Side-chain changes in an antibody Fv modelled against a META domain-containing protein

The target was a META domain-containing protein from a Flavobacteriales bacterium, and the sequence used may represent one domain of it. The site comprised several strand residues and neighbouring loops, offering a mixture of charged, aromatic and aliphatic side chains.

Target sequence: MKKLHFPLAVLALGLVLSANTCSDKKSAKDGAAIGSAQGKWVLLSLDGAEVNMPEGVETPYISIDSTGENLVGFGGCNRMFGTVKIWGDSISFPGLASTRMYCVETQQVENSFLEALNTAHTYALKGDQLVLSGDRERAVLRREK

Starting Fv: VH: EVQLVESGGGLIQPGGSLRLSCAASGLTLSNMQMSWVRQAPGKGLEWVSVIYTDGSTDYADSVKGRFTISRDNSKNTLYLQMNSLRAEDTAVYYCARFTGQYPSWGQGTLVTVSS VL: DIQMTQSPSSLSASVGDRVTITCQASQDIYVFLNWYQQKPGKAPKLLIHDASTLHTGVPSRFSGSGSGTDFTFTISSLQPEDIATYYCQQSLQLPLTFGQGTRLEIK

This is the structural model for those sequences.
């Protein structure tokens, strides 16, 4: 099999949660509630550099489902799946798995996006943007309208 | 919207050659990993070949050495050159992309290899 | 290579019935499994991608579930236009591999 440069794939198990309501866990950051991290977020920049995809290639994104617990996404070549943990202004994406396809032109963007997701510890909502930070700002994304 | 349109299928004798084409719109083939998949009459689906964005290729064992996948970036067209055709190569041939958010398929073109 | 085993190979049911088709992968494919419908003389039509995501325009009576190695495709209330052969396909890695298909007929 040619070109098997995959991120580590870890089985993501769904959690059976106690009956919690979304209203119990709101974030009061820049007027945003905890539920406003949900939805589809299109990648704008990684490590301060604007992301530009080759013609015809979809722009990378993540989508956090309505429960706030599951992530799907696209890194430029491969689709991603994983878990989301949100607590206050903290965020993490444990158990990220991806498909194992090979695309030379988008490999660097995809690797950087996966690294940003794997190292993120905090988030901020700034207008229609989601900022993911680890030791520093790693990614900026825009809410897909 | 992605559209993939195959052409070039037909009736050919064993040992003959045929070139299939797949015209693409809504995507740029040079930036995509592209595949051919085939289906023999009344049978299931079988992956045949892939061309990667860097131009390198892989093939199913059943066609290796006889089939060649290629693309013409100026025409945004994918090709499958089929040589030394055998009766067991009789199938509908589809071009497809599996690396996007969801797969895209063409409508298929029928190749019949019969003496 | 990842082997995909689909059951049953054929199935006969009445309009209004719940129909279930299963697909088993020979190794963990996470959620990277697609379901297709194929009518005679037509290309496969994507119904569900990534195990459970309904493709745009597909009726809600179709659903999918599962992860890992075991996957289920369901038609909640069979309609006459659902006569087709159904295929699962792992989309994790090359070579892409398909189940052998399930031919669905109306009684």
């Amino acid at each position: 099999m040619k070109k098997l440069h995959f991120p580590l794939a870890v089985l993501a198990l769904g959690l059976v949660l106690s009956a919690n309501t979304c209203s119990d866990k709101k974030s009061a950051k820049d007027g945003a509630a905890i539920g406003s991290a949900q939805g589809k977020w299109v990648l704008l920049s990684l490590d301060g550099a604007e992301v530009n995809m080759p013609e015809g290639v979809e722009t990378p994104y993540i989508s956090i489902d309505s429960t706030g617990e599951n992530l799907v996404g696209f890194g430029g070549c491969n689709r991603m799946f994983g878990t989301v943990k949100i607590w206050g202004d903290s965020i993490s994406f444990p158990g990220l798995a991806s498909t194992r396809m090979y695309c030379v032109e988008t490999q660097q963007v995809e690797n950087s996006f996966l690294e940003a997701l794997n190292t993120a510890h905090t988030y901020a909502l700034k207008g229609d943007q989601l900022v993911l930070s680890g030791d520093r700002e790693r990614a900026v994304l825009r809410r897909e309208k | 919207e992605v559209q993939l349109v195959e052409s070039g299928g037909g009736l050919i004798q064993p040992g003959g050659s045929l070139r299939l084409s797949c015209a693409a719109s809504g995507l740029t083939l040079s930036n995509m990993q592209m595949s051919w998949v085939r289906q023999a009459p009344g049978k299931g689906l079988e992956w045949v070949s892939v061309i990667y964005t860097d131009g390198s290729t892989d093939y199913a064992d059943s066609v290796k050495g006889r089939f060649t996948i290629s693309r013409d970036n100026s025409k945004n067209t994918l090709y499958l050159q089929m040589n030394s055709l055998r009766a067991e190569d009789t199938a509908v041939y589809y071009c497809a992309r599996f690396t996007g958010q969801y797969p895209s398929w063409g409508q298929g073109t029928l190749v019949t290899v019969s003496s | 290579d990842i082997q995909m085993t689909q059951s049953p190979s054929s199935l006969s049911a009445s309009v209004g019935d719940r129909v279930t088709i299963t697909c088993q992968a020979s190794q963990d494919i996470y959620v990277f499994l697609n379901w297709y419908q194929q009518k005679p003389g037509k290309a496969p039509k994507l119904l569900i991608h990534d195990a459970s995501t309904l493709h745009t325009g597909v009726p809600s009576r179709f659903s999918g579930s599962g992860s890992g190695t075991d996957f289920t495709f369901t038609i909640s209330s069979l309609q006459p236009e659902d006569i087709a052969t159904y295929y699962c396909q792992q989309s994790l890695q090359l070579p892409l591999t398909f189940g052998q298909g399930t031919r669905l007929e109306i009684k």

All structures and binding effects described here were inferred by computation, and none was observed experimentally. Binder residues carry the prefix H: (heavy chain) or L: (light chain), and unprefixed residues belong to the target. Numbering is sequential along each chain rather than by an antibody scheme.

In the starting model, CDR-H1 lay against the target loop from Pro54 to Val57, and CDR-H2 against the stretch from Tyr102 to Glu105. CDR-H3 and the light chain met around the strand residue Arg79, with further contacts along the loop from Ala97 to Met101. Each candidate was made from the running best, initially the starting Fv, and compared with it.

1. H:Thr28Ser was predicted to bind much more weakly and was discarded. This CDR-H1 residue only grazed Glu55, whether as threonine or as serine. Serine keeps the hydroxyl but lacks the methyl branch, which may have helped to shape the loop. The contacts themselves did not explain so large an effect.

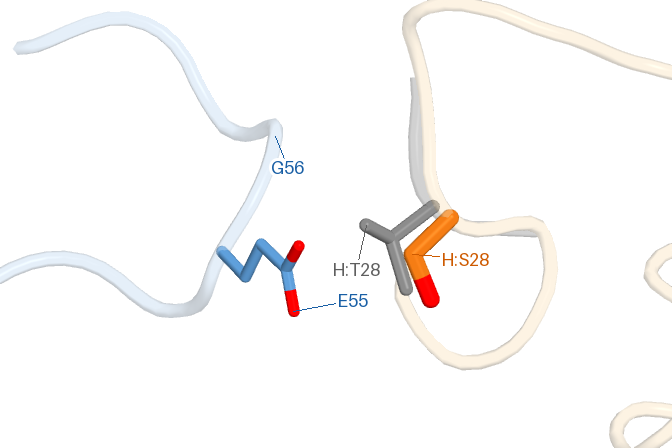
H:Thr28Ser near target Glu55 and Gly56, with the old side chain in gray, the new one in orange and target residues in blue. Each close-up shows one of several predicted models, with close polar atoms joined by dashes; a bond that most other predictions lack is treated as absent in the text.

2. H:Ser30Lys outperformed the starting Fv in silico and became the running best. The serine, in CDR-H1, had only marginal contact with Glu105, and the lysine had no persistent target partner. A positive charge might suit the acidic surroundings of Glu55 and Glu105 through longer-range attraction, but no direct contact accounted for the gain.

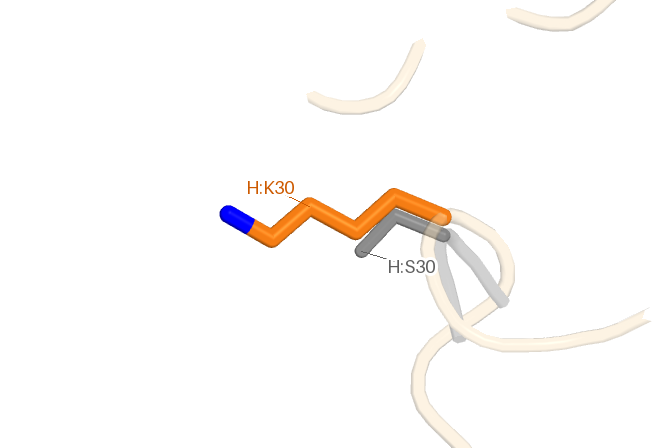
H:Ser30Lys, with no target residue near enough to be drawn.

3. For L:Leu92Met, the predicted effect was strongly negative, and leucine was kept. Both residues rested against Arg100 from CDR-L3 and formed a backbone-to-backbone hydrogen bond with it. The unchanged contacts left the result unexplained, although branched leucine may provide a firmer surface than the more flexible methionine.

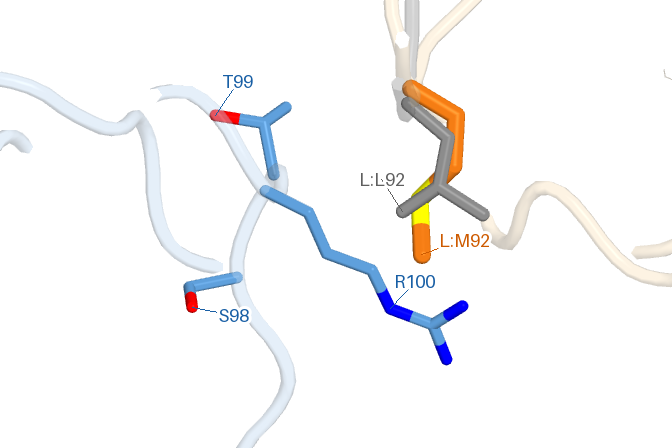
L:Leu92Met beside target Ser98, Thr99 and Arg100.

4. H:Gly100Leu/L:Val31Leu greatly underperformed in silico and was rejected. In the running best, the backbone of H:Gly100 in CDR-H3 was hydrogen-bonded to Arg79, while L:Val31 in CDR-L1 lay against Phe81. The candidate could not be placed reliably on the target, so its contacts were unknown. Both changes added bulk at the interface, and their effects could not be separated.

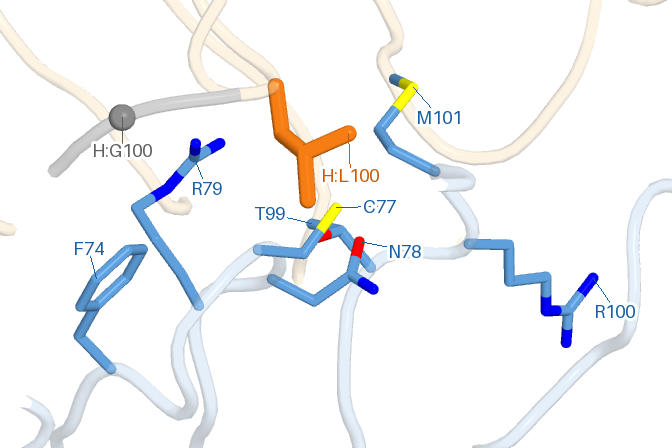
H:Gly100Leu, overlaid on the earlier design's pose, with target Phe74, Cys77, Asn78, Arg79, Thr99, Arg100 and Met101.

5. H:Gly100Ser was predicted to diminish binding sharply and was not retained. Glycine had offered its backbone to Arg79, whereas the serine candidate had no dependable binding geometry. Because a small side chain was enough to cause this, the position probably had very little room or required a backbone conformation accessible mainly to glycine. Either constraint could also have affected candidate 4.

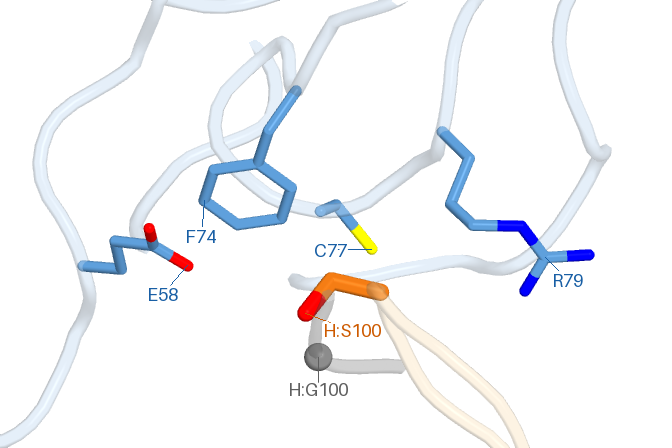
H:Gly100Ser with target Glu58, Phe74, Cys77 and Arg79.

6. H:Gly100Ser/L:Phe32Met was predicted to bind far more weakly, leaving the running best unchanged. The ring of L:Phe32 in CDR-L1 had covered Arg79, Met80, Ala97, Ser98 and Thr99, and methionine lacks such a broad, flat face. The modelled arrangement was again too uncertain to assign contacts. Since the serine alone had behaved similarly, no separate cost could be attributed to the methionine.

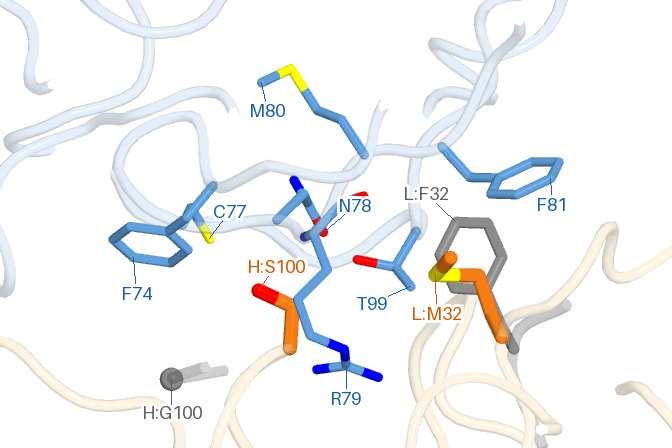
L:Phe32Met and H:Gly100Ser, overlaid on the earlier design's pose, with target Phe74, Cys77, Asn78, Arg79, Met80, Phe81 and Thr99.

7. H:Asp58Glu/H:Gln101Val was predicted to boost binding, and both changes joined H:Lys30 in the new running best. In CDR-H2, H:Asp58 had brushed the target's Met1 and Lys2, whereas the glutamate made no lasting contact. In CDR-H3, H:Gln101 had lain against Tyr61, while the valine instead met Phe74 and the target's Glu58. A compact hydrophobic group plausibly suited the phenyl ring and the aliphatic part of the target glutamate. Neither change was tested alone, however, so the gain belonged to the pair.

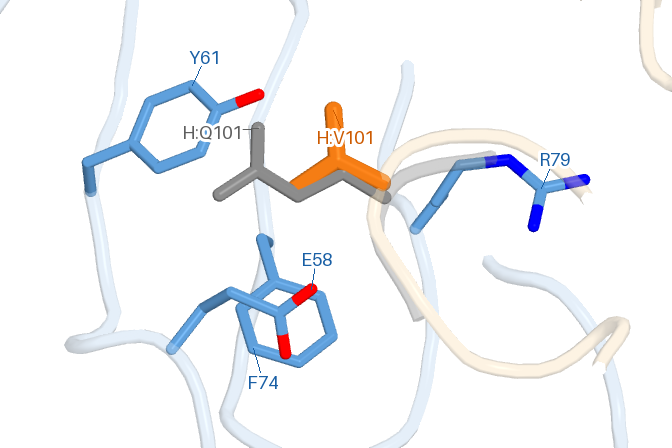
H:Gln101Val with target Glu58, Tyr61, Phe74 and Arg79.

8. With H:Tyr52Trp, the predicted effect was large and negative, and tyrosine was retained. Both aromatic residues leaned against Tyr102 from CDR-H2, so the contacts offered no clear explanation. The larger indole gained no additional partner and may have fitted less well in a space suited to a single ring.

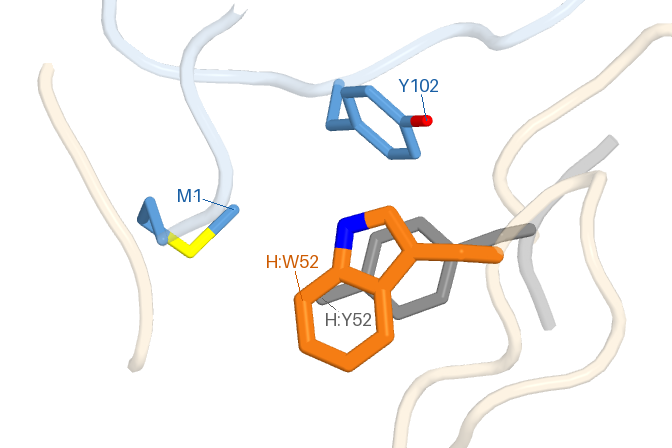
H:Tyr52Trp with target Met1 and Tyr102.

9. L:Leu94Trp underperformed in silico and was set aside. Tryptophan preserved the hydrophobic contact between this CDR-L3 position and Met101. Elsewhere, packing was lost between H:Tyr52 and Tyr102 and between L:Asp50 and Arg79. The bulkier ring may therefore have kept its own partner at the expense of the fit in both chains.

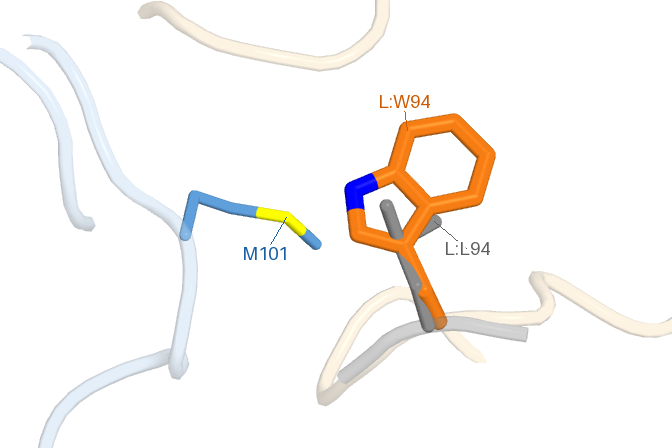
L:Leu94Trp beside target Met101.

10. L:Phe32Trp/L:Leu92His was predicted to diminish binding greatly and was dropped. Like phenylalanine, the tryptophan contacted Arg79, Phe81, Ser98 and Thr99, but it exchanged Ala97 for Met80. The histidine kept both the packing and the backbone hydrogen bond with Arg100. The Fv nevertheless shifted on the target, losing the contacts of H:Gln33 with Met101 and H:Tyr52 with Tyr102, as well as the hydrogen bond from H:Thr53 to Glu105. Reshaping the light-chain surface apparently displaced the heavy chain, although neither change could be singled out.

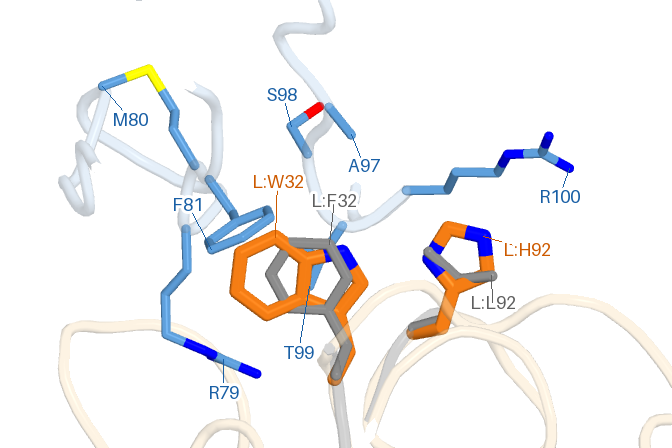
L:Phe32Trp and L:Leu92His with target Arg79, Met80, Phe81, Ala97, Ser98, Thr99 and Arg100.

11. H:Thr28Asn/H:Arg97Gln fell far below the running best in silico and was not carried forward. The threonine had skimmed Glu55 and Gly56, and the asparagine skimmed only Glu55. In CDR-H3, H:Arg97 had formed a salt bridge with the target's Glu58, whereas neutral glutamine found no stable partner. CDR-H1 also lost the packing of H:Asn31 against Pro54 and of H:Met32 against Gly56. Removing the charge pair was a plausible cause, but candidate 1 had shown that replacing H:Thr28 could itself be costly.

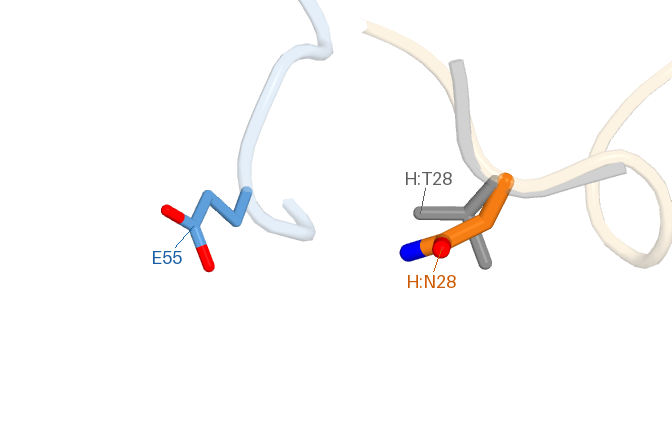
H:Thr28Asn near target Glu55, with the old binder overlaid on the new pose.

12. H:Thr99Trp was predicted to bind considerably more weakly, and threonine stayed. The threonine, in CDR-H3, had sat against Met101, while the tryptophan contacted Phe74 instead. The candidate also lost the contact of H:Gln33 with Met101, the salt bridge from H:Arg97 to the target's Glu58, and the backbone hydrogen bond from H:Gly100 to Arg79. The indole was probably too large for the original space, and its new aromatic contact did not appear to offset the disruption.

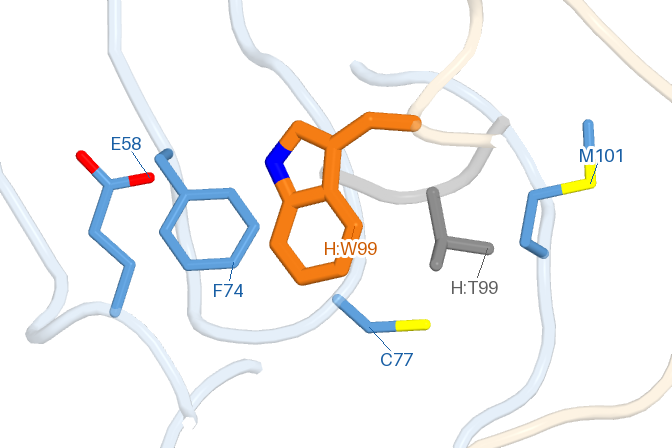
H:Thr99Trp with target Glu58, Phe74, Cys77 and Met101.

13. The predicted effect of H:Gln33Phe/H:Phe98Asn was strongly negative, and the pair was rejected. H:Gln33 in CDR-H1 had rested against Met101, while H:Phe98 in CDR-H3 had made only slight contact with Arg79. No trustworthy placement emerged for the candidate. A rigid ring might have crowded Met101, or removing the existing ring might have loosened CDR-H3, but these possibilities could not be distinguished.

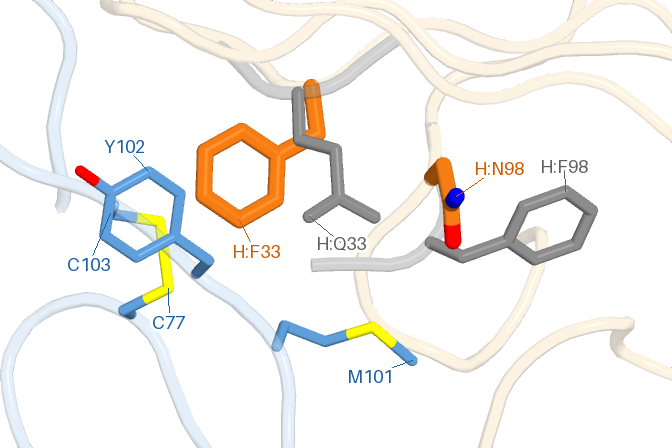
H:Gln33Phe and H:Phe98Asn, overlaid on the earlier design's pose, with target Cys77, Met101, Tyr102 and Cys103.

14. H:Thr53His/L:Ser91Gly underperformed by a wide margin in silico and was discarded. H:Thr53 in CDR-H2 had hydrogen-bonded to Glu105 and the backbone of Val104, whereas histidine merely lay against Tyr102 and Val104. L:Ser91 in CDR-L3 had hydrogen-bonded to Arg79, whereas glycine only brushed Arg79, Thr99 and Met101. The loss of well-placed hydroxyl groups at both sites probably mattered, although the share of each was unknown.

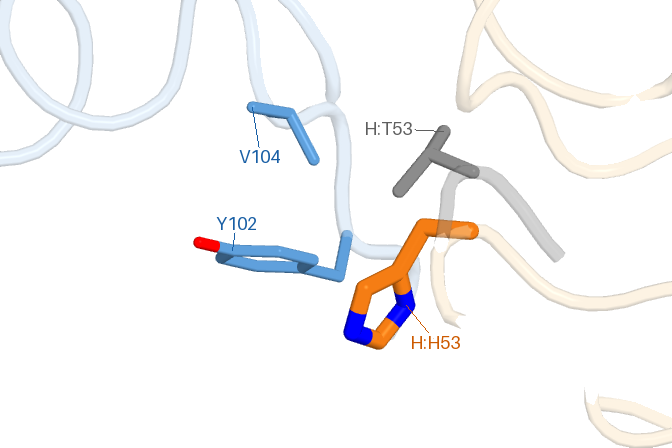
H:Thr53His with target Tyr102 and Val104, the old binder overlaid on the new pose.

15. H:Gly100His/L:Leu94Glu was predicted to diminish binding severely and was not adopted. It replaced the glycine whose backbone bonded to Arg79 and put a charge where leucine had met the hydrophobic Met101. As with every other candidate lacking H:Gly100, the position of the Fv remained uncertain. The glutamate was chemically a poor match for methionine, but its own effect was not isolated.

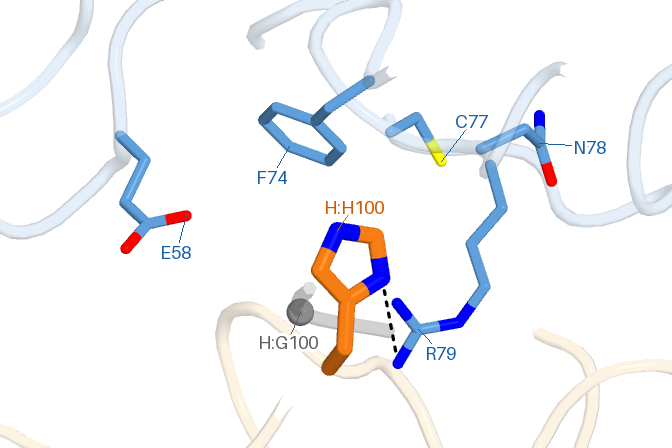
H:Gly100His with target Glu58, Phe74, Cys77, Asn78 and Arg79.

The best design overall was candidate 7, which carried H:Ser30Lys/H:Asp58Glu/H:Gln101Val. It was predicted to bind much more tightly than the starting Fv, and its interface was modelled with confidence.

Final Fv: VH: EVQLVESGGGLIQPGGSLRLSCAASGLTLKNMQMSWVRQAPGKGLEWVSVIYTDGSTEYADSVKGRFTISRDNSKNTLYLQMNSLRAEDTAVYYCARFTGVYPSWGQGTLVTVSS VL: DIQMTQSPSSLSASVGDRVTITCQASQDIYVFLNWYQQKPGKAPKLLIHDASTLHTGVPSRFSGSGSGTDFTFTISSLQPEDIATYYCQQSLQLPLTFGQGTRLEIK

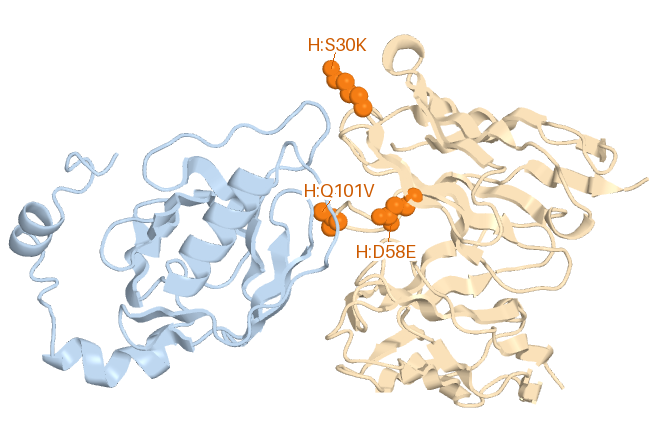
The final complex, with the target in pale blue, the binder in pale orange and the side chains that differ from the start as orange spheres.

For this target, the predictions favored a binder that surrounds Arg79 with complementary groups: the backbone of H:Gly100, the hydroxyl of L:Ser91, the carboxylate of L:Asp50 and the ring of L:Phe32. Along the adjacent loop, they favored leucine at L:92 against Arg100, moderately sized side chains at H:33, H:99 and L:94 around Met101, and tyrosine at H:52 against Tyr102. The preferred model also paired the small hydroxyl-bearing H:Thr53 with Val104 and Glu105, and the positive H:Arg97 with the target's Glu58. Support for several of these preferences came only from paired changes or from the modelled contacts.

The predicted gains came from lysine at H:30, outside the direct contacts, and from a compact hydrophobic valine at H:101 near Phe74, combined with glutamate at H:58. The predictions argued against adding a side chain at H:100, introducing tryptophan at H:52, H:99 or L:94, and giving up established hydrogen bonds or charge pairs. They also favored keeping H:Thr28 and L:Leu92, where even conservative replacements were costly.